A tryptophan projecting from a helix is the bulkiest landmark of this site on a ParE-like toxin domain-containing protein from Escherichia coli. The binder is a nanobody of 113 residues, numbered sequentially rather than by an antibody scheme. All structures and binding outcomes here are computer predictions based on scoring a modelled interface, and none is measured.

Target: MNLTPELILPRHIPPARICARAREYLTAWAWGELRASCIQPHRRLVIRITPRWRLLSRDSGQRWHLMTHETYNTARRKK

Starting nanobody: QVQLVESGGGLVQPGRSLRLSCAASGYISSESIRAWYRQAPGKQRELVASIGSLFPPRYADSVKGRFTISRDNGKNTVYLQMNSLKPEDTAVYYCNVDLNRYWGQGTQVTVSS

Modelled complex:
């Protein structure tokens, strides 16, 4: 079992329910009971929490950045 | 700011039971994830059990059927009921809330004849 995944919140704190759901999903991922998508070209991990909210990891699941879908579309392109 | 304090650890013989408690010193949301981790000497810390609001409680394979995580109605205390204890369960047990947010100091559990 890996160390506890770290949740990184954006500058503007999301609604409390979204933060709570993000933690639930990361816990399920850590248990191996929720799969993350691997996206190209950088092979980053993504978990969709709701239509509007995403978790993105650039380091194979050690740290996960919580963001809106719009922010995610921009962030996924960066090196 | 929340502080977590574990209690209920101790020295017991194999086959016996212990109940760990973790009390919080402040507000914890009903939707927060609560977990127990443990760390034995010379080993990495491992996730033992977790309980949240969306998914059923989860357990490491090594403790399934013997350990039960629960929380009280006030949601300020989380428990770990440990039955049929084995020497392999010897570790410092840590209470955790919300992943990287809050950690307790740990309580020692020693299972030895």
């Amino acid at each position: 079992m890996n160390l506890t995944p770290e949740l990184i919140l954006p500058r503007h704190i999301p609604p409390a329910r979204i933060c709570a759901r993000a933690r639930e999903y990361l816990t399920a991922w850590a248990w191996g009971e929720l799969r993350a998508s691997c996206i190209q070209p950088h092979r980053r991990l993504v978990i969709r929490i709701t239509p509007r909210w995403r978790l993105l990891s650039r380091d194979s699941g050690q740290r996960w950045h919580l963001m809106t879908h719009e922010t995610y579309n921009t962030a996924r392109r960066k090196k | 700011q929340v502080q977590l304090v574990e209690s209920g650890g101790g020295l017991v013989q194999p086959g016996r039971s212990l109940r760990l408690s973790c009390a919080a010193s402040g507000y914890i949301s009903s939707e927060s994830i609560r977990a127990w981790y443990r760390q034995a000497p010379g080993k990495q810390r491992e996730l033992v059990a977790s309980i949240g609001s969306l998914f059923p409680p989860r357990y490491a394979d090594s403790v399934k059927g013997r350990f039960t995580i629960s929380r009280d109605n006030g949601k300020n205390t989380v428990y770990l009921q440990m039955n049929s204890l084995k020497p392999e369960d010897t570790a410092v047990y840590y209470c955790n809330v919300d992943l990287n947010r809050y950690w307790g100091q740990g309580t020692q559990v020693t299972v030895s004849s």

The starting design, which is the first lead, meets target Trp31 with its framework and CDR2. CDR2 also lies against target Glu24, while CDR3 reaches target Arg23 and the N-terminal segment.

## Mutant 1: G52K

G52K in CDR2 is predicted to bind worse. Gly52 only grazes target Glu24, whereas lysine packs against it and forms a salt bridge. However, binder Ser53 and Leu54 lose their hydrogen bonds to that glutamate, which probably outweighs the new charge pair.

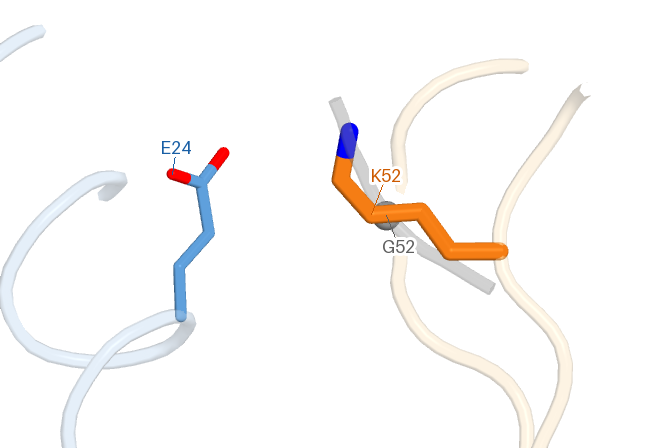
G52K beside target Glu24, with the old side chain gray, the new one orange and target residues blue. Throughout, dashed lines are the polar contacts of just the one model drawn; a bond that most other predictions lack is treated as absent in the text.

## Mutant 2: L99F

The CDR3 substitution L99F comes out behind in the prediction. The ring keeps leucine's contacts with target Arg23 and Leu26 and trades Thr4 for Pro5 and Thr27. New hydrogen bonds appear elsewhere, but binder Asn100 loses its packing on target Glu6 and its bond to the Leu7 backbone, suggesting that the extra bulk shifts the loop.

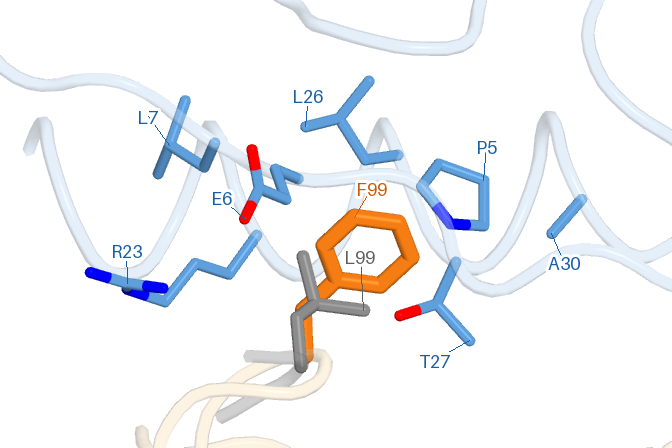
L99F with target Pro5, Glu6, Leu7, Arg23, Leu26, Thr27 and Ala30.

## Mutant 3: E31I

E31I in CDR1 is predicted to be beneficial and becomes the current lead. The glutamate merely brushes target Ala16, Arg17, Ala20 and Glu24, while isoleucine packs on Arg17 and Ala20. A nonpolar group plausibly suits the alanine methyl and the arginine's hydrocarbon stem better than an unpaired charge does.

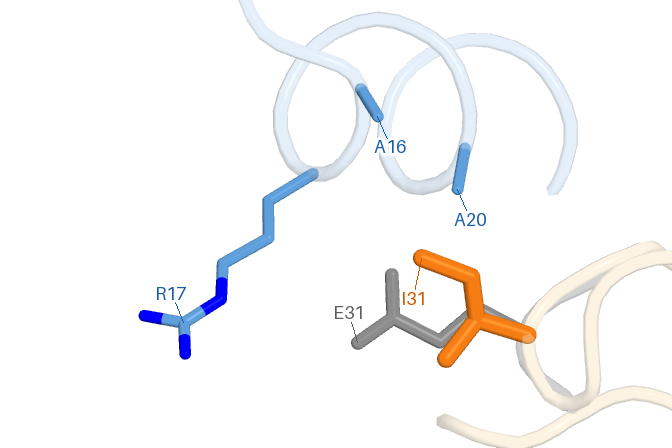
E31I with target Ala16, Arg17 and Ala20.

## Mutant 4: S53G

By the score, S53G in CDR2 is far inferior to the current lead. The backbone hydrogen bond to target Glu24 survives, but the side-chain bond goes with the hydroxyl. Binder Phe55 and Ala60 also lose contact with target Tyr25 and Trp31, respectively, so glycine may loosen the whole loop.

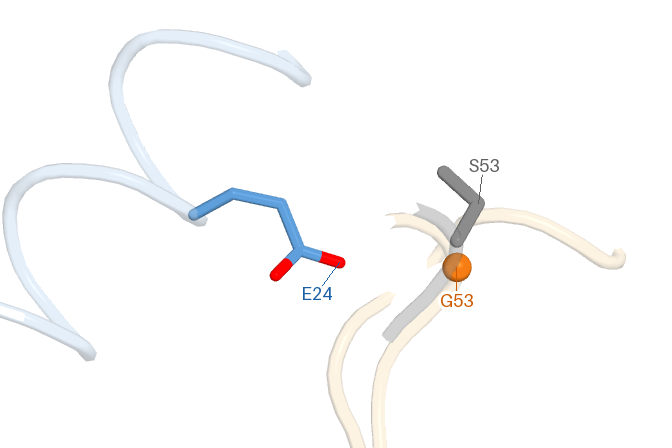
S53G beside target Glu24.

## Mutant 5: F55T

F55T, also in CDR2, is predicted to be very harmful. Phenylalanine covers target Glu24, Tyr25 and Ala28, whereas threonine offers only a hydrogen bond to Glu24. Binder Leu54 loses its hold on that glutamate, and binder Ala60 leaves target Trp31. The new bond apparently cannot make up for these losses.

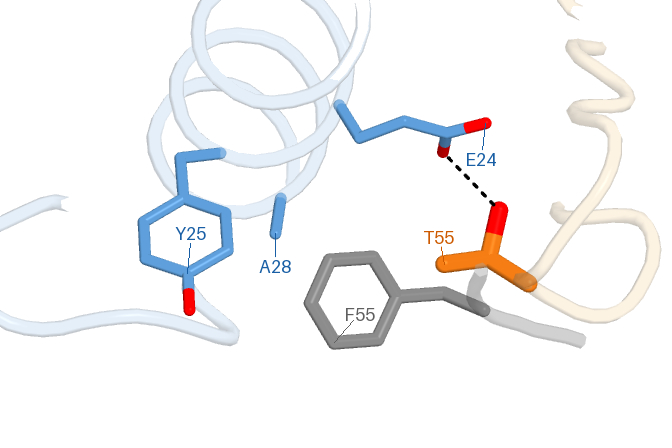
F55T with target Glu24, Tyr25 and Ala28.

## Mutant 6: L54V

With L54V in CDR2, the nanobody is predicted to bind much worse. Valine retains the packing and backbone bond at target Glu24 and touches Arg21 instead of Tyr25, while binder Asn100 loses its bond to target Leu7. These modest changes do not readily explain so large a drop.

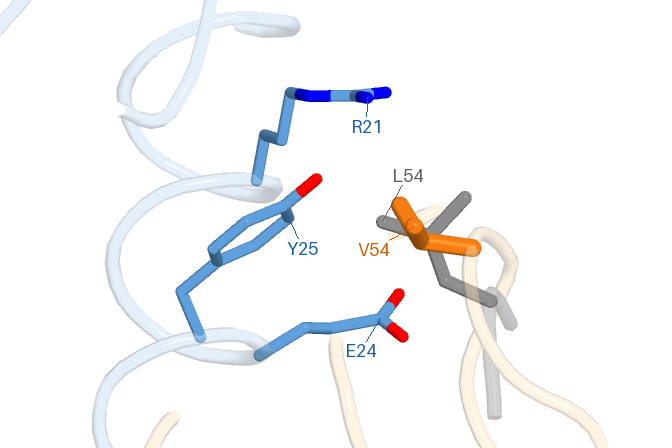
L54V with target Arg21, Glu24 and Tyr25.

## Mutant 7: Y59K

Y59K in CDR2 is predicted to be neutral, and the current lead stays. Both side chains make only glancing contact with target Trp31, which probably explains why an aromatic ring can give way to a charge.

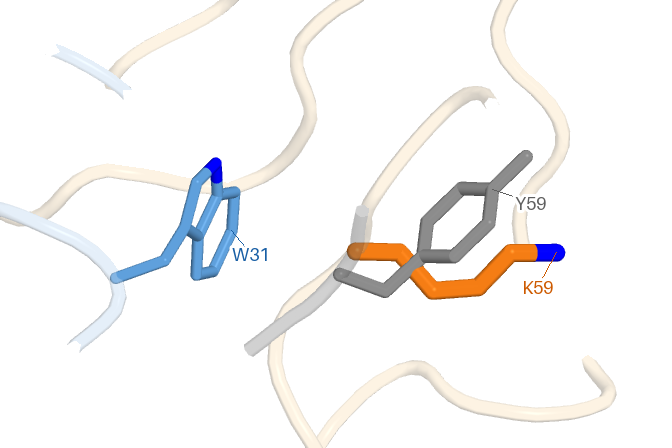
Y59K beside target Trp31.

## Mutant 8: F55K

F55K falls far behind in the prediction. The ring's packing on target Glu24, Tyr25 and Ala28 shrinks to a faint touch on Ala28. Lysine forms no salt bridge with Glu24, so it seems to surrender surface for nothing in return.

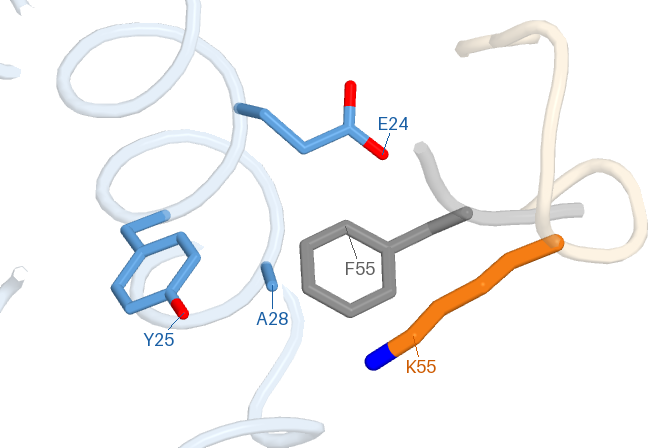
F55K with target Glu24, Tyr25 and Ala28.

## Mutant 9: G52D

G52D is predicted to be strongly deleterious. Aspartate finds no stable partner, binder Ser53 and Leu54 lose their backbone bonds to target Glu24, and binder Phe55 stops packing on it. Charge repulsion may contribute, but lysine disrupts the same bonds, suggesting that the loop needs glycine's small size or backbone freedom.

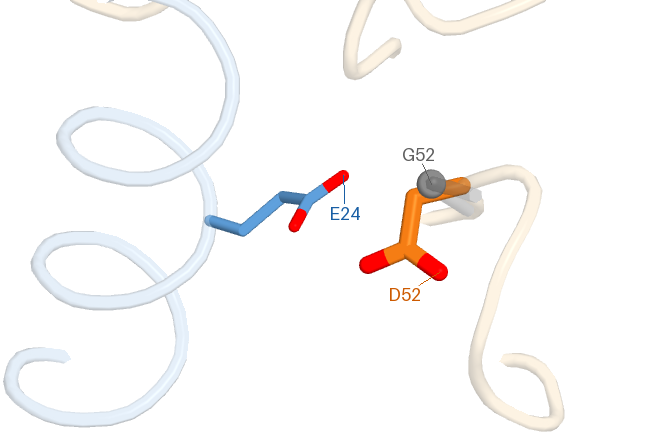
G52D beside target Glu24.

## Mutant 10: F55Y

The score rates F55Y as far inferior. Tyrosine still packs on target Glu24 but gives up Tyr25 and Ala28, and binder Ala60 loses target Trp31. The added hydroxyl may keep the ring from settling where phenylalanine sits.

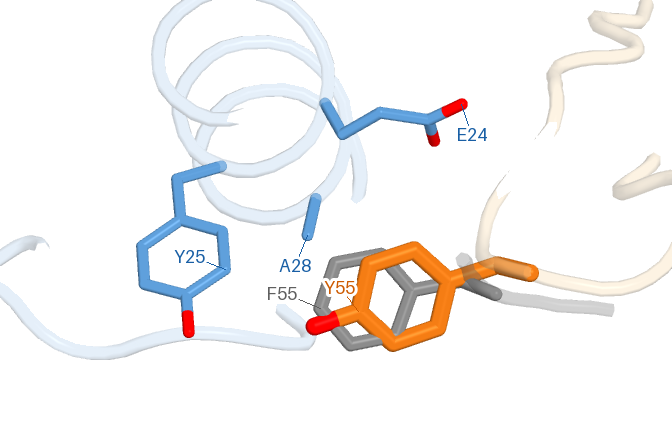
F55Y with target Glu24, Tyr25 and Ala28.

## Mutant 11: F55E

F55E is predicted to bind better and joins E31I in the current lead. Glutamate also gives up target Tyr25 and Ala28, but it packs on Glu24 and forms a salt bridge with Arg21. That pairing, absent with threonine, lysine and tyrosine, is the likely advantage.

Nearby contacts shift too. Binder Ile31 gains target Cys19 and Arg23, and binder Leu54 gains target Ala20. Binder Ile33 leaves target Glu24 and Thr27, and binder Asp98 stops packing on target Arg23.

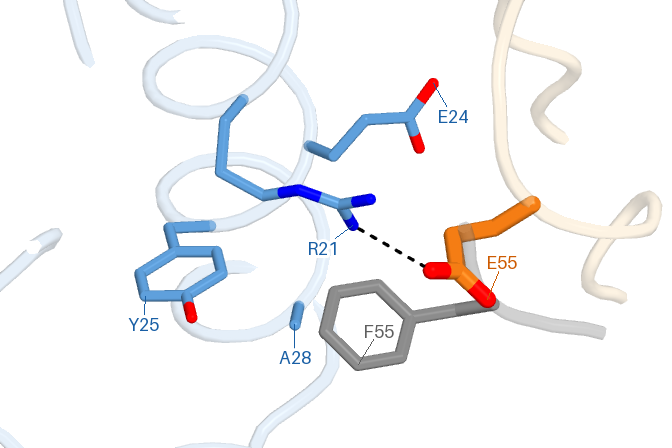
F55E with target Arg21, Glu24, Tyr25 and Ala28.

## Mutant 12: L54G

L54G is predicted to be highly harmful. Leucine packs on target Ala20, Arg21 and Glu24 and bonds to Glu24 through its backbone, while glycine keeps no lasting contact. Binder Ser53 loses its backbone bond as well, and CDR1 slips back toward its earlier contacts. The leucine side chain appears to seat the loop on the helix.

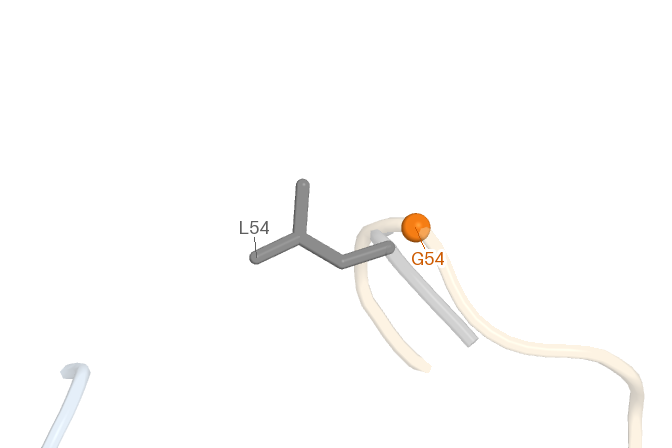
L54G, with the old binder laid onto the new pose and no target residue close enough to draw.

## Mutant 13: L54F

The L54F mutant comes out well behind in the prediction. Phenylalanine scarcely reaches target Glu24 and loses leucine's other contacts. Binder Glu55 now lies near the like charge of target Glu24, and binder Ala60 leaves target Trp31. Taken with valine and glycine, this suggests that leucine's shape matters beyond hydrophobicity alone.

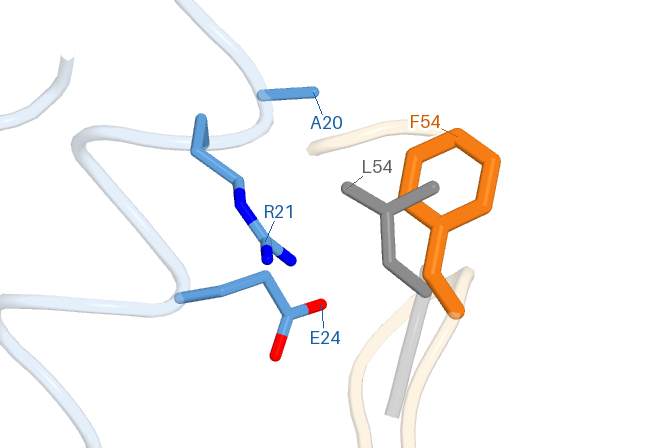
L54F with target Ala20, Arg21 and Glu24.

## Mutant 14: D98M

For D98M in CDR3, predicted binding is much worse. Asp98 forms a salt bridge with target Arg23, which methionine cannot replace, and the aspartate may also offset the nearby positive charge of binder Arg101. The mutant has no reliably modelled pose, so its contacts are unknown.

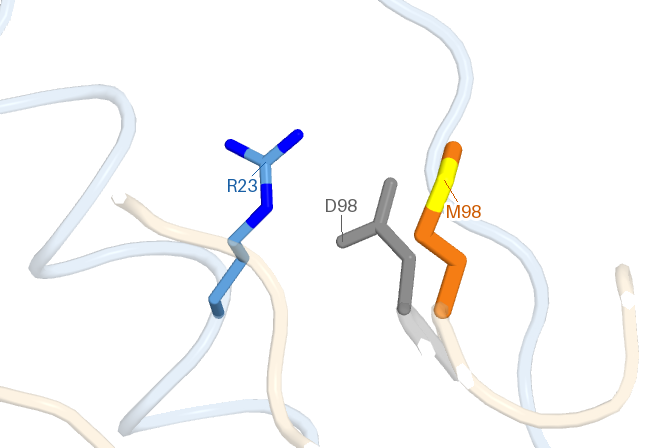
D98M beside target Arg23, with the mutant laid onto the earlier design's pose.

## Mutant 15: E55R

E55R is predicted to be severely deleterious. The salt bridge to target Arg21 disappears, and arginine only skims target Glu24, Ala28 and Glu33. Binder Ile31 and Leu54 lose the contacts gained with F55E. As with lysine, a positive charge here secures no acidic partner, and it would tend to repel target Arg21.

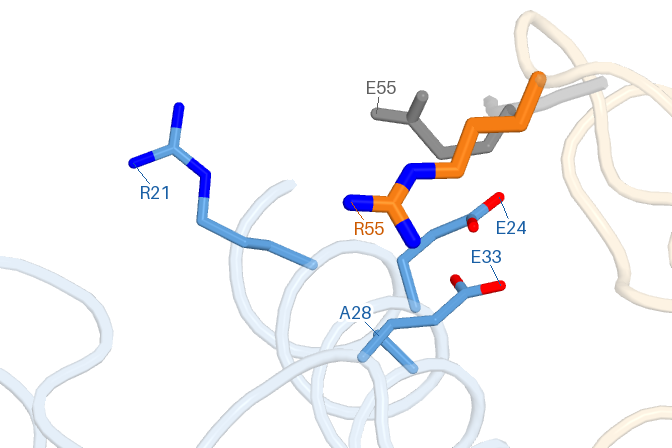
E55R with target Arg21, Glu24, Ala28 and Glu33.

## Mutant 16: S50G

S50G in CDR2 is greatly inferior by the score. Serine both packs on and hydrogen-bonds to target Trp31, whereas glycine hardly meets it. The nanobody adopts a different pose, suggesting that this small polar side chain helps fix its position against the indole ring.

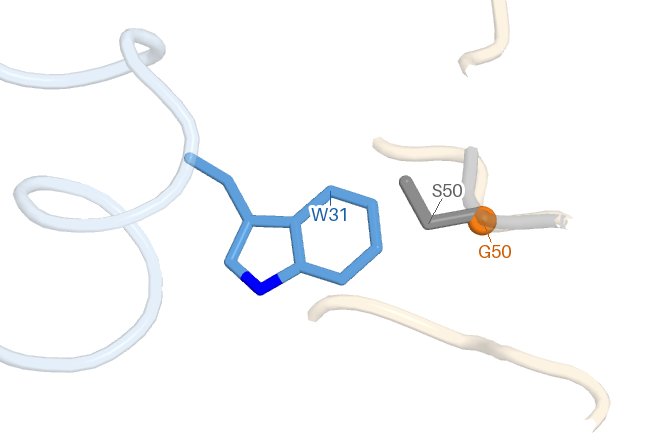
S50G beside target Trp31, with the old binder laid onto the new pose.

## Mutant 17: S53G

S53G, now made in the E31I/F55E background, is predicted to bind far worse. Here serine bonds to target Glu24 only through its backbone, yet glycine loses even that. Binder Leu54 loses target Ala20, Arg21 and its own bond to Glu24, while binder Glu55 sits close to that like-charged residue. Across both backgrounds, serine seems to support the loop's shape.

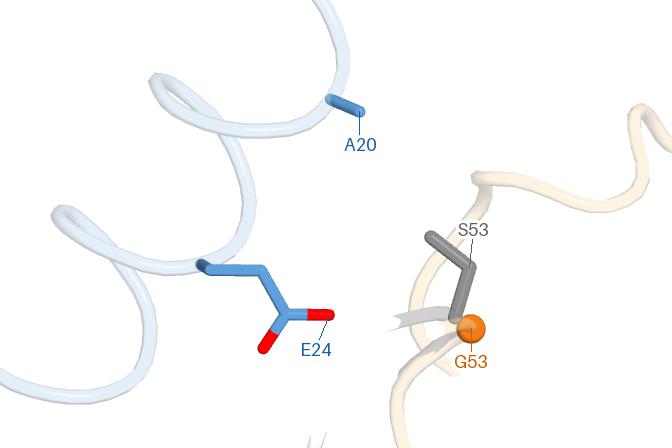
S53G with target Ala20 and Glu24.

## Mutant 18: R58H

R58H in CDR2 ends up far behind in the prediction. Arginine packs on target Ala28, Trp31 and Glu33 and forms a salt bridge with Glu33. Histidine, shorter and mostly uncharged, is unlikely to do both jobs, although the mutant's pose is too uncertain to assign contacts.

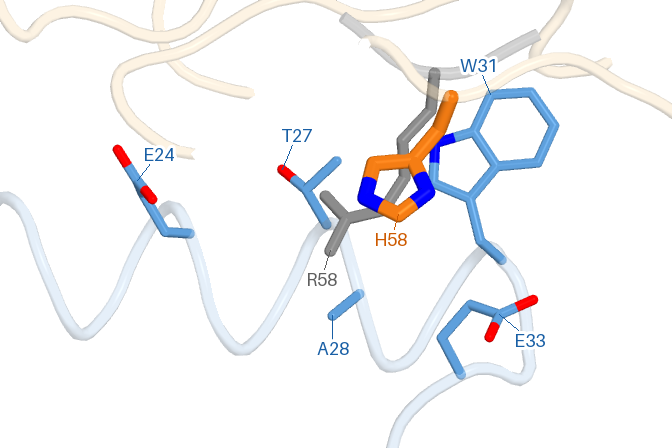
R58H with target Glu24, Thr27, Ala28, Trp31 and Glu33.

## What the predictions favor

The best design overall is E31I/F55E, which is predicted to bind far better than the starting nanobody and has a confidently modelled interface.

Final nanobody: QVQLVESGGGLVQPGRSLRLSCAASGYISSISIRAWYRQAPGKQRELVASIGSLEPPRYADSVKGRFTISRDNGKNTVYLQMNSLKPEDTAVYYCNVDLNRYWGQGTQVTVSS

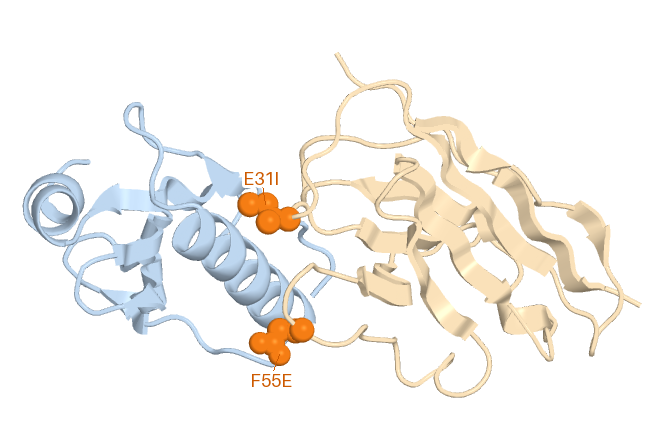
The final complex, with the target pale blue, the binder pale orange and the side chains that differ from the start as orange spheres.

Along the target helix, the predictions favor a nonpolar isoleucine at binder position 31 against target Cys19, Ala20 and Arg23, and acidic residues at binder positions 55 and 98 for target Arg21 and Arg23. Target Glu24 is best met by backbone hydrogen bonds from the binder's Gly52, Ser53 and Leu54 turn, with the leucine packed against the helix.

Around target Trp31, they favor small, polar binder Ser50 and long, positive binder Arg58, which also pairs with target Glu33. Binder Leu47 and Ala60 pack on the same tryptophan, while binder Tyr37, Leu99, Asn100 and Trp103 hold the target's N-terminal segment. Of these, only Leu99 is varied.

Binder position 59 tolerates lysine. The predictions disfavor either charge at binder position 52, glycine at 50, 53 or 54, valine at 54, and phenylalanine at 54 or 99. They also argue against threonine, tyrosine or a positive charge at 55, and against giving up the salt bridges made by binder Asp98 and Arg58.